Target, a calcium-mediated lectin domain-containing protein: MAGNNTYVRITGNVAEINFGDEWGSQNLKVKANSRSVQYVRIKVDNEEFEASGSGEGNTIIFDRKLGTPCKKISATFEYQTENGGKLQSKLRSGGPYDIGRYKTLIVVAENGDDADYNDVIFEISGYSKQ

Starting binder, a nanobody (VHH): DVQLVESGGGLVQAGGSLRLSCAASGFTDNNGYMYWGRQAPGKGREWVSGIIPNPPSTAYAKSVKGRFTISRDNAKNTLYLQMNNLKPEDTALYYCARTNEDILVDDYWGQGTQVTVSS

Predicted starting complex, target first:
Amino acid sequence: MAGNNTYVRITGNVAEINFGDEWGSQNLKVKANSRSVQYVRIKVDNEEFEASGSGEGNTIIFDRKLGTPCKKISATFEYQTENGGKLQSKLRSGGPYDIGRYKTLIVVAENGDDADYNDVIFEISGYSKQ
Amino acid sequence: DVQLVESGGGLVQAGGSLRLSCAASGFTDNNGYMYWGRQAPGKGREWVSGIIPNPPSTAYAKSVKGRFTISRDNAKNTLYLQMNNLKPEDTALYYCARTNEDILVDDYWGQGTQVTVSS
């Protein structure tokens, strides 16, 4: 593994994010752009959350400001099929990106049917330490 | 003049149920993400459940998934938390909140309502 820098590792429908010490704040936001219900299981250090929802136009299905920056996030992405079952999403990541002190990192998910990779957007944003 | 006012807390035996309410006023729209948090004595704040309406999308901490149900009545601008199968570890001050879209500005918080679960 690289040193203490922030990085993302994708395995199937799971994204693992390891944060370096440079993050001073973190805002976690998950948005949906699909008529299919999206399921996102999120582990923030040792706390686990389950979010679900659907919608077009970047519908928020999870939004949390972290008081203390976390060290690790693991997120698992699935979507509901027309028959009510679940399938694993395909993932890509971008970042981390810096614009001055502003930091952002994204994981995007695709149901595999419209190829725009925006069915779920998981965005972690924040500011570097002072 | 933004206000979030919680109610519905009380004393309940383990295994029992309570329904919390949060009346929201002073917001210019009903699109914001709202959530419940809780704080037990001597512990930090714990995020419990969140929702956005229309269509409703929900999120839960794993410790409460399957026992708690968040909902929102947009016409009444009221957030609810139905708590079933309560356990002593659910004892806490429960507060509702609404996110501020500016990540540099604190969220809006209510004063909270006490829930005490006896064994």

The site lies across the target's β-strands. Binder residues Thr58, Tyr60 and Lys62 pair backbone to backbone with the target strand running from Glu48 to Ser52. Beside them, binder Tyr33, Trp47, Ile52 and Ala59 cover a hydrophobic patch around target Phe49, Ile60 and Phe62. CDR3 gathers around target Lys65 and reaches target Tyr127. Numbering is sequential along each chain and follows no antibody scheme.

All structures and binding effects here come from computation rather than measurement. Each candidate is built on the current lead, initially the starting binder, and compared with it.

The first candidate carries T99Y in CDR3, and it underperforms severely in silico. Binder Thr99 rests against target Asp63, whereas the tyrosine version yields no reliable model of the complex. A likely reason is that an aromatic ring cannot fit in the space that a small branched side chain occupies.

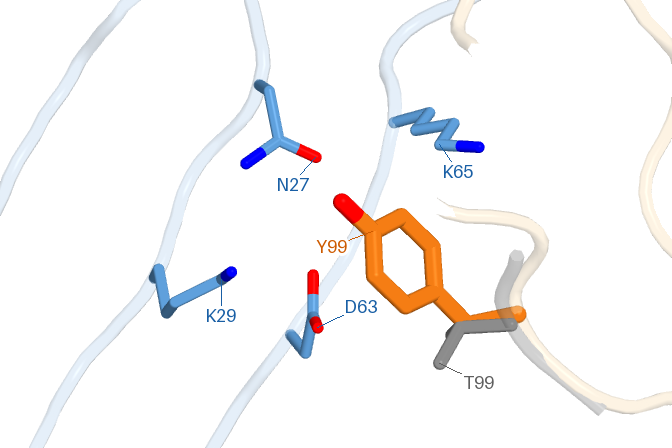
T99Y is overlaid on the earlier pose, with the old side chain in gray, the new one in orange, and target Asn27, Lys29, Asp63 and Lys65 in blue. Each close-up shows one of several predicted models, with close polar atoms joined by dashes; a bond that most other predictions lack is treated as absent in the text.

For T58V with A59L, both in CDR2, the predicted effect is strongly negative. Binder Thr58 pairs with the backbone of target Ser52, and binder Ala59 sits against target Ala51 and Phe62. The candidate finds no convincing placement. Leucine may crowd the paired strands apart, but the two substitutions cannot be judged separately.

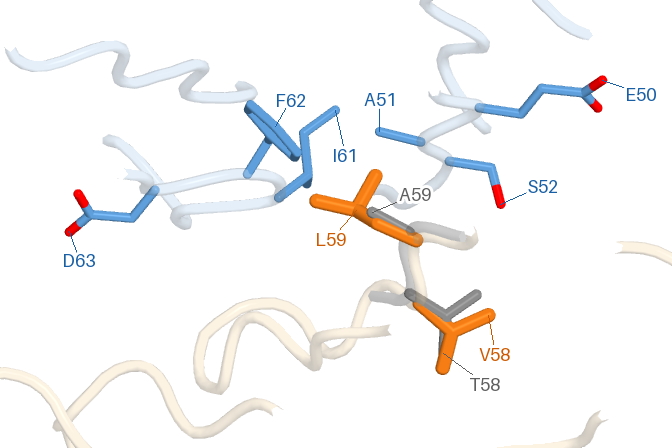
T58V and A59L are overlaid on the earlier pose near target Ala51, Ser52 and Phe62.

L104W, in CDR3, makes essentially no difference in silico. Like leucine, tryptophan lies against target Tyr127, and it adds a hydrogen bond there, while binder Ile103 picks up target Tyr102 and Gly126. Extra contacts need not improve a design, and the current lead keeps Leu104.

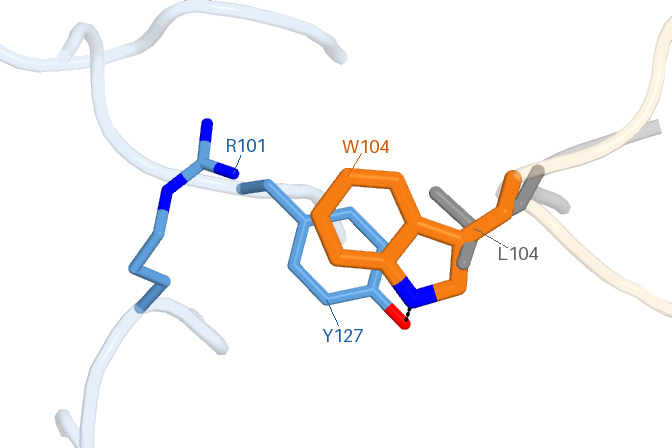
L104W is shown with target Arg101 and Tyr127.

With S57Q in CDR2, the candidate underperforms by a wide margin in silico. Binder Ser57 touches target Ile61, but with glutamine the binding mode becomes uncertain. This suggests little room for a longer side chain.

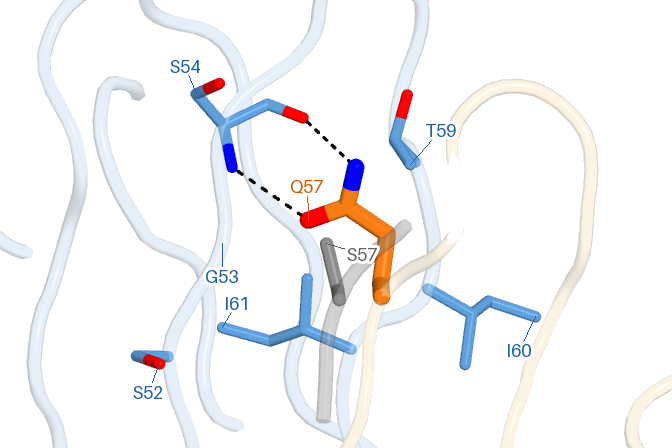
S57Q appears among target Ser52 to Ser54 and Thr59 to Ile61.

The CDR3 substitution N100D has a negative predicted effect. Both residues hydrogen-bond to target Lys65 through their backbone, and the candidate even gains contacts elsewhere, including a hydrogen bond from binder Thr99 to target Asp63. The contacts do not explain the loss.

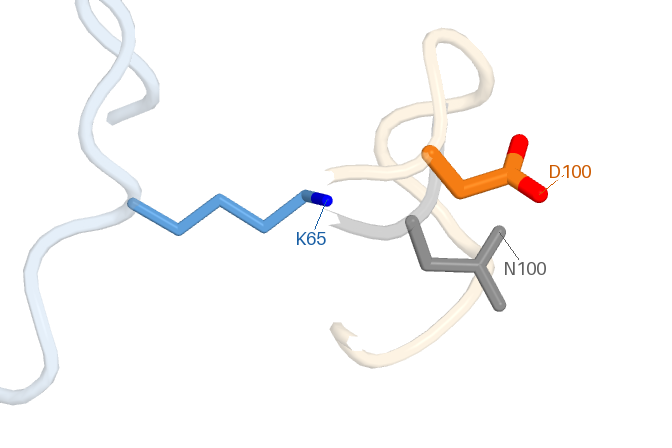
N100D is shown beside target Lys65.

D107G, further along CDR3, underperforms heavily in silico. Binder Asp107 forms a salt bridge with target Lys65, and with glycine no dependable complex emerges. Glycine removes the lysine's charged partner and may also loosen the loop around it.

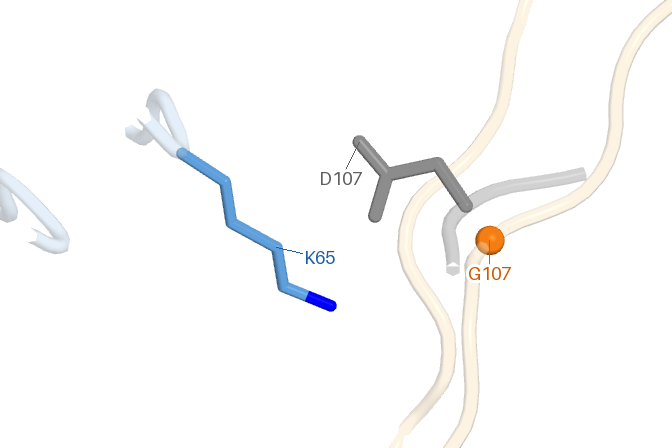
D107G is overlaid on the earlier pose beside target Lys65.

The predicted effect of L104I is neutral. Isoleucine keeps the contact with target Tyr127, and binder Ile103 again reaches target Tyr102. Position 104 appears to accept hydrophobic side chains of quite different shapes, and leucine stays.

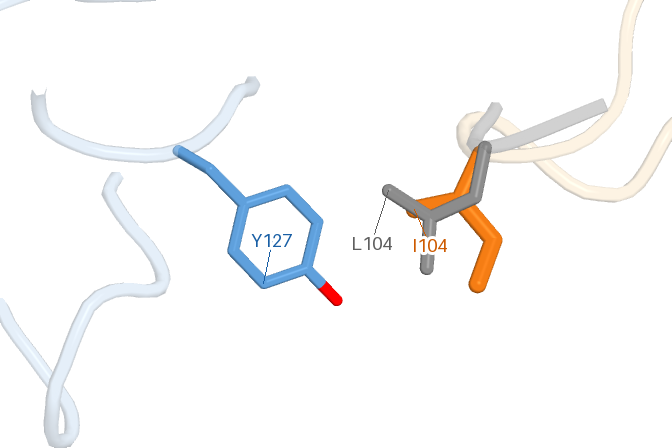
L104I is shown with target Tyr127.

A candidate with P53A in CDR2 outperforms the current lead in silico. Neither proline nor alanine makes lasting contact with the target, so the effect is presumably indirect. Proline restricts the backbone, and replacing it may let CDR2 settle more comfortably. P53A is carried forward.

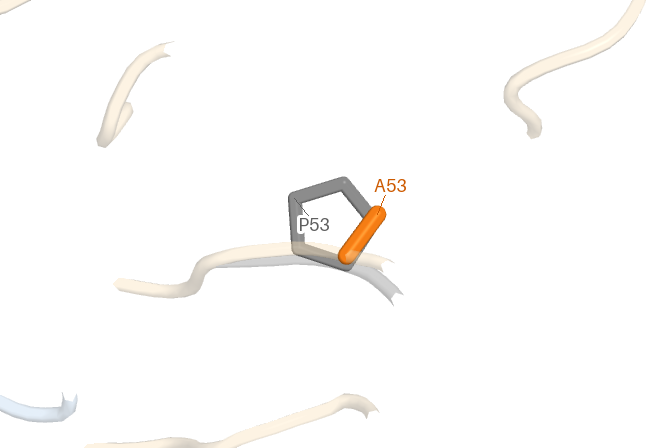
P53A is shown with no target residue close enough to draw.

D107E underperforms this new lead in silico. Glutamate keeps the charge but only grazes target Lys65, and the salt bridge is gone. The backbones of binder Asn100, Asp102 and Val105 also lose their hydrogen bonds to that lysine, and new bonds to target Asp63 and Lys29 do not compensate. One extra methylene seems enough to disturb the whole arrangement.

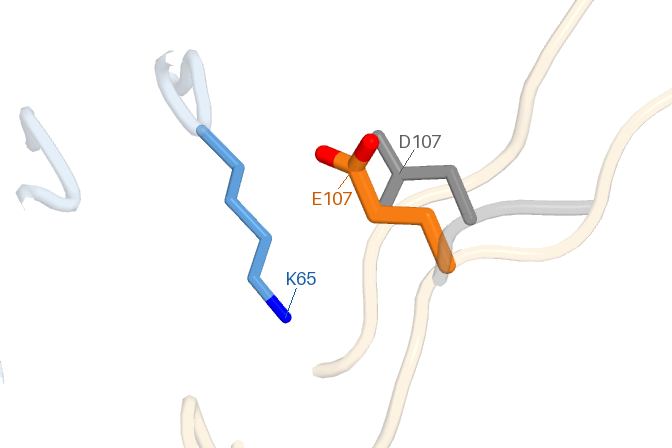
D107E is shown beside target Lys65.

Combining S57M in CDR2 with D102A in CDR3 has a large negative predicted effect. In the current lead, Ser57 touches target Ile61 and hydrogen-bonds to the backbone of target Ser54, while the backbone of binder Asp102 bonds to target Lys65. The candidate cannot be placed reliably. Crowding at position 57 would agree with S57Q, although D102A may contribute.

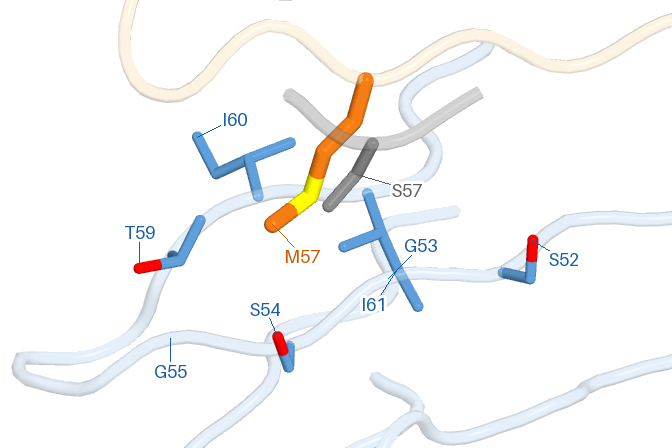
S57M appears among target Ser52 to Gly55 and Thr59 to Ile61.

Y33I, in CDR1, underperforms badly in silico. Binder Tyr33 spans target Ile60, Phe62 and Asp63, and isoleucine leaves no well-defined complex. Hydrophobicity alone is apparently insufficient here, perhaps because a branched aliphatic group lacks the reach and flat face of the ring.

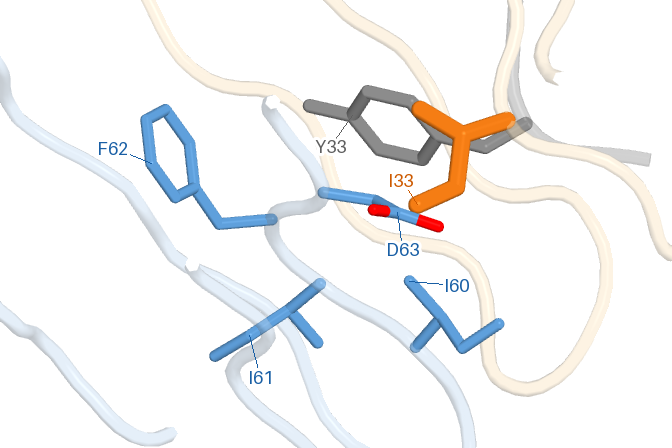
Y33I is overlaid on the earlier pose against target Ile60, Ile61, Phe62 and Asp63.

For D107Q, the predicted effect is sharply negative. Glutamine still lies against target Lys65 but cannot form the salt bridge, and binder Asp102 and Val105 lose their backbone bonds to the lysine. Since glutamate costs less than glutamine or glycine, the inference is that charge matters most at position 107, with length also important.

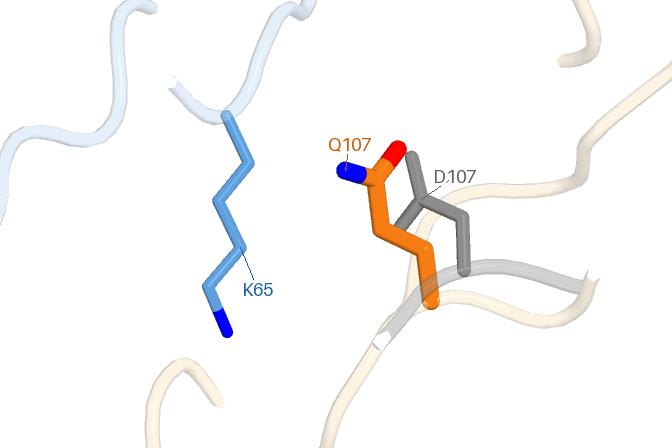
D107Q is shown beside target Lys65.

T99V outperforms the current lead in silico. Valine has nearly the shape of threonine, with a methyl replacing the hydroxyl, and it keeps the contact with target Asp63. Binder Tyr33 loses target Ile60 and binder Ala61 loses target Phe49, so the contacts do not account for the gain. Taken with T99Y, the result suggests a tight space that suits a small nonpolar residue. T99V joins P53A in the lead.

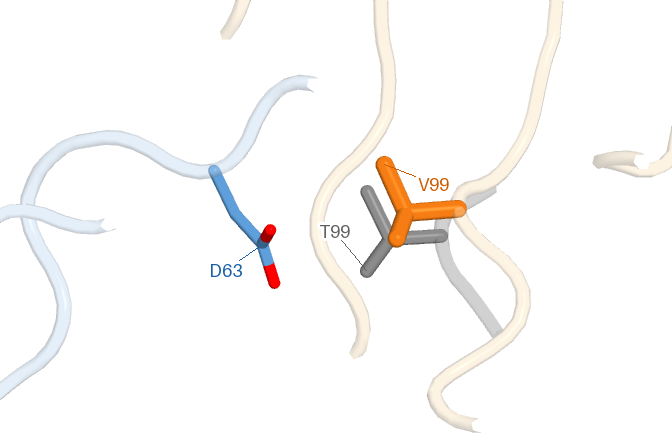
T99V is shown with target Asp63.

Together, N100W and D102Q have a negative predicted effect. Both CDR3 positions keep their backbone hydrogen bonds to target Lys65, but binder Val99 loses touch with target Asp63. The new side chains may shift the loop, though neither can be singled out.

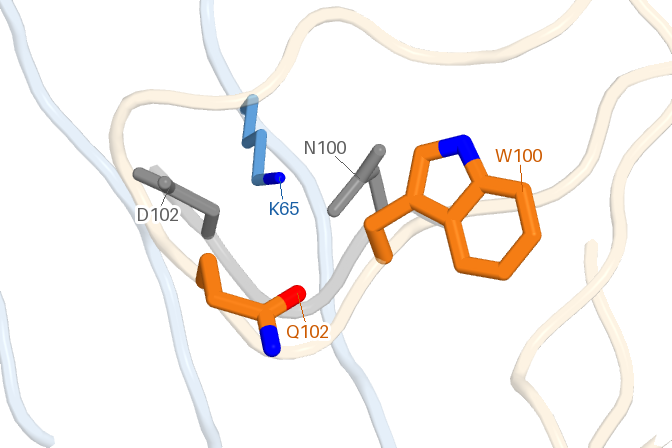
N100W and D102Q are shown around target Lys65.

The predicted effect of S57G is positive. Where serine rests on target Ile61, glycine only brushes target Ser52, Gly53 and Ile61. However, binder Tyr33 now engages target Ile60 and Ile61, and binder Pro55 meets target Gly55. Removing the side chain may let its neighbours approach more closely, which also fits the poor results for candidates with glutamine or methionine here. The lead takes on S57G.

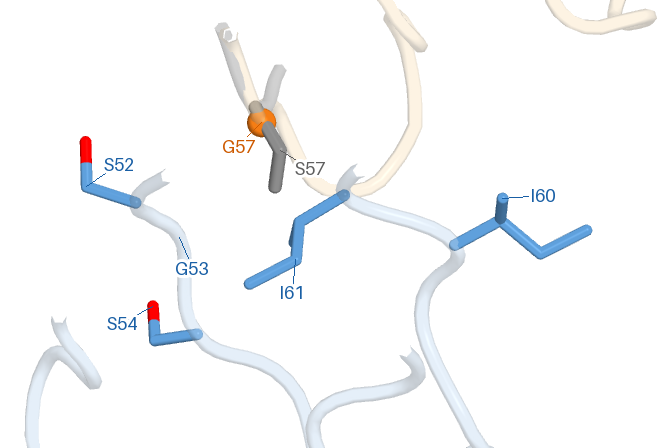
S57G appears with target Ser52, Gly53, Ser54, Ile60 and Ile61.

The Y33D candidate greatly underperforms in silico. Binder Tyr33 by now covers target Ile60 through Asp63, and with aspartate no trustworthy complex is predicted. A short acid probably leaves the hydrophobic patch uncovered while bringing like charge near target Asp63.

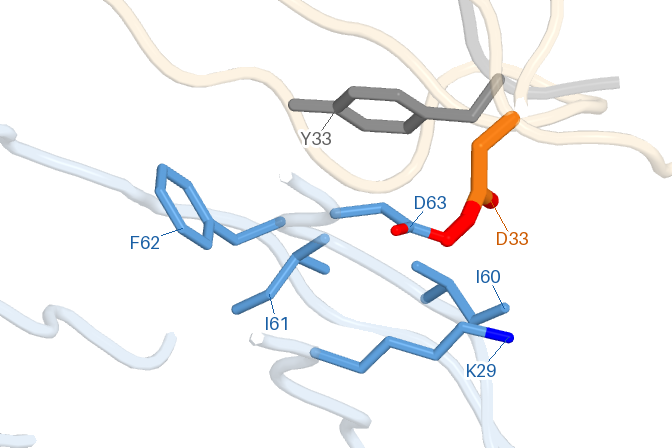
Y33D is shown with target Lys29 and Ile60 to Asp63.

Pairing Y33E with L104E gives a strongly negative predicted effect. Binder Glu33 touches target Asp63 and hydrogen-bonds to its backbone, but gives up target Ile60, Ile61 and Phe62. Binder Glu104 still lies against target Tyr127. Loss of the ring is a plausible cause, given the other results at position 33, but a cost from L104E cannot be excluded.

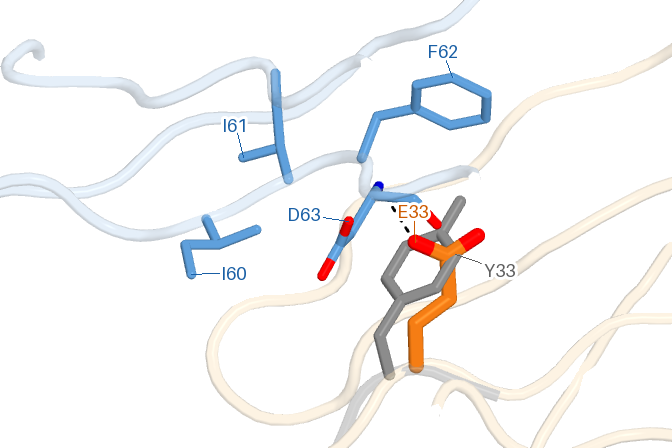
Y33E is shown against target Ile60, Ile61, Phe62 and Asp63.

With I52N and P56L in CDR2, the candidate outperforms the current lead in silico. Asparagine keeps isoleucine's contact with target Ile60. Leucine, like proline, only skims target Gly53 and Ser54, and it also brushes target Thr59, while binder Pro55 loses target Gly55. These small shifts offer no clear explanation. A more relaxed loop is possible, but neither substitution can take the credit alone. Both are kept.

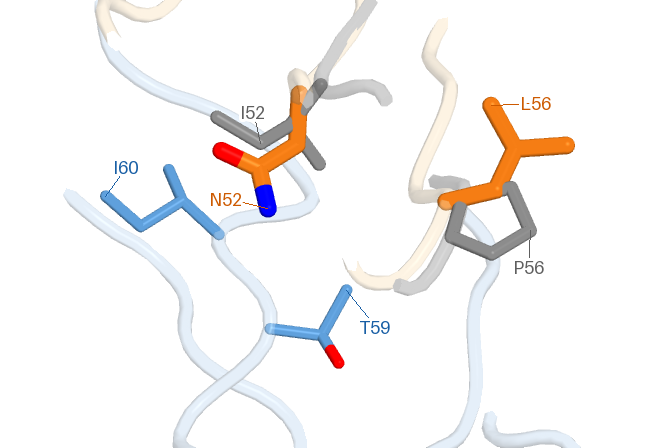
I52N and P56L are shown with target Thr59 and Ile60.

The best design overall carries I52N, P53A, P56L, S57G and T99V. It far outperforms the starting binder in silico, and its interface is modelled with confidence.

Final binder: DVQLVESGGGLVQAGGSLRLSCAASGFTDNNGYMYWGRQAPGKGREWVSGINANPLGTAYAKSVKGRFTISRDNAKNTLYLQMNNLKPEDTALYYCARVNEDILVDDYWGQGTQVTVSS

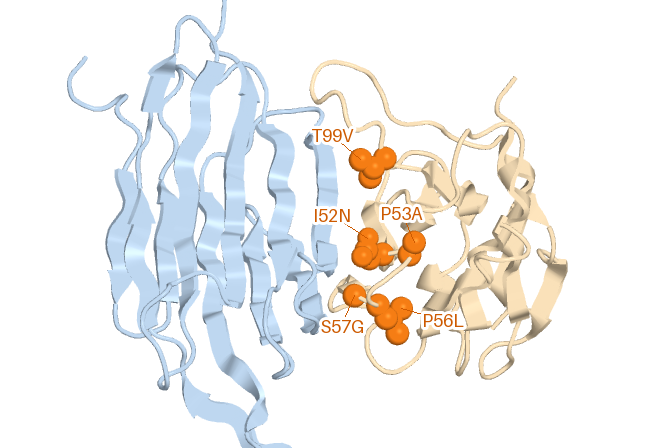
The whole final complex is shown with the target in pale blue, the binder in pale orange, and the side chains that differ from the start as orange spheres.

Against this target, the predictions favor a binder that covers the hydrophobic patch, pairs with the neighbouring strand and surrounds target Lys65. The patch calls for aromatic cover, with binder Tyr33 over target Ile60 to Asp63 and binder Trp47, which no candidate varies, over target Phe49, Phe62 and Arg64. Strand pairing runs through binder Thr58, Tyr60 and Lys62, with the small Ala59 tucked against the target, and binder Lys62 and Lys65 add salt bridges to target Glu48 and Glu50, respectively. The target's own Lys65 is best served by the short acid Asp107 and the backbones of binder Asn100, Asp102 and Val105.

Around these anchors, the predictions favor valine at binder position 99, glycine at 57, alanine at 53, and Asn52 with Leu56 as a pair. Position 104 accepts leucine, isoleucine or tryptophan about equally. They disfavor bulk at 57 or 99, aliphatic or acidic replacements for Tyr33, and a longer or uncharged residue at 107, as well as N100D and the pairs T58V with A59L and N100W with D102Q.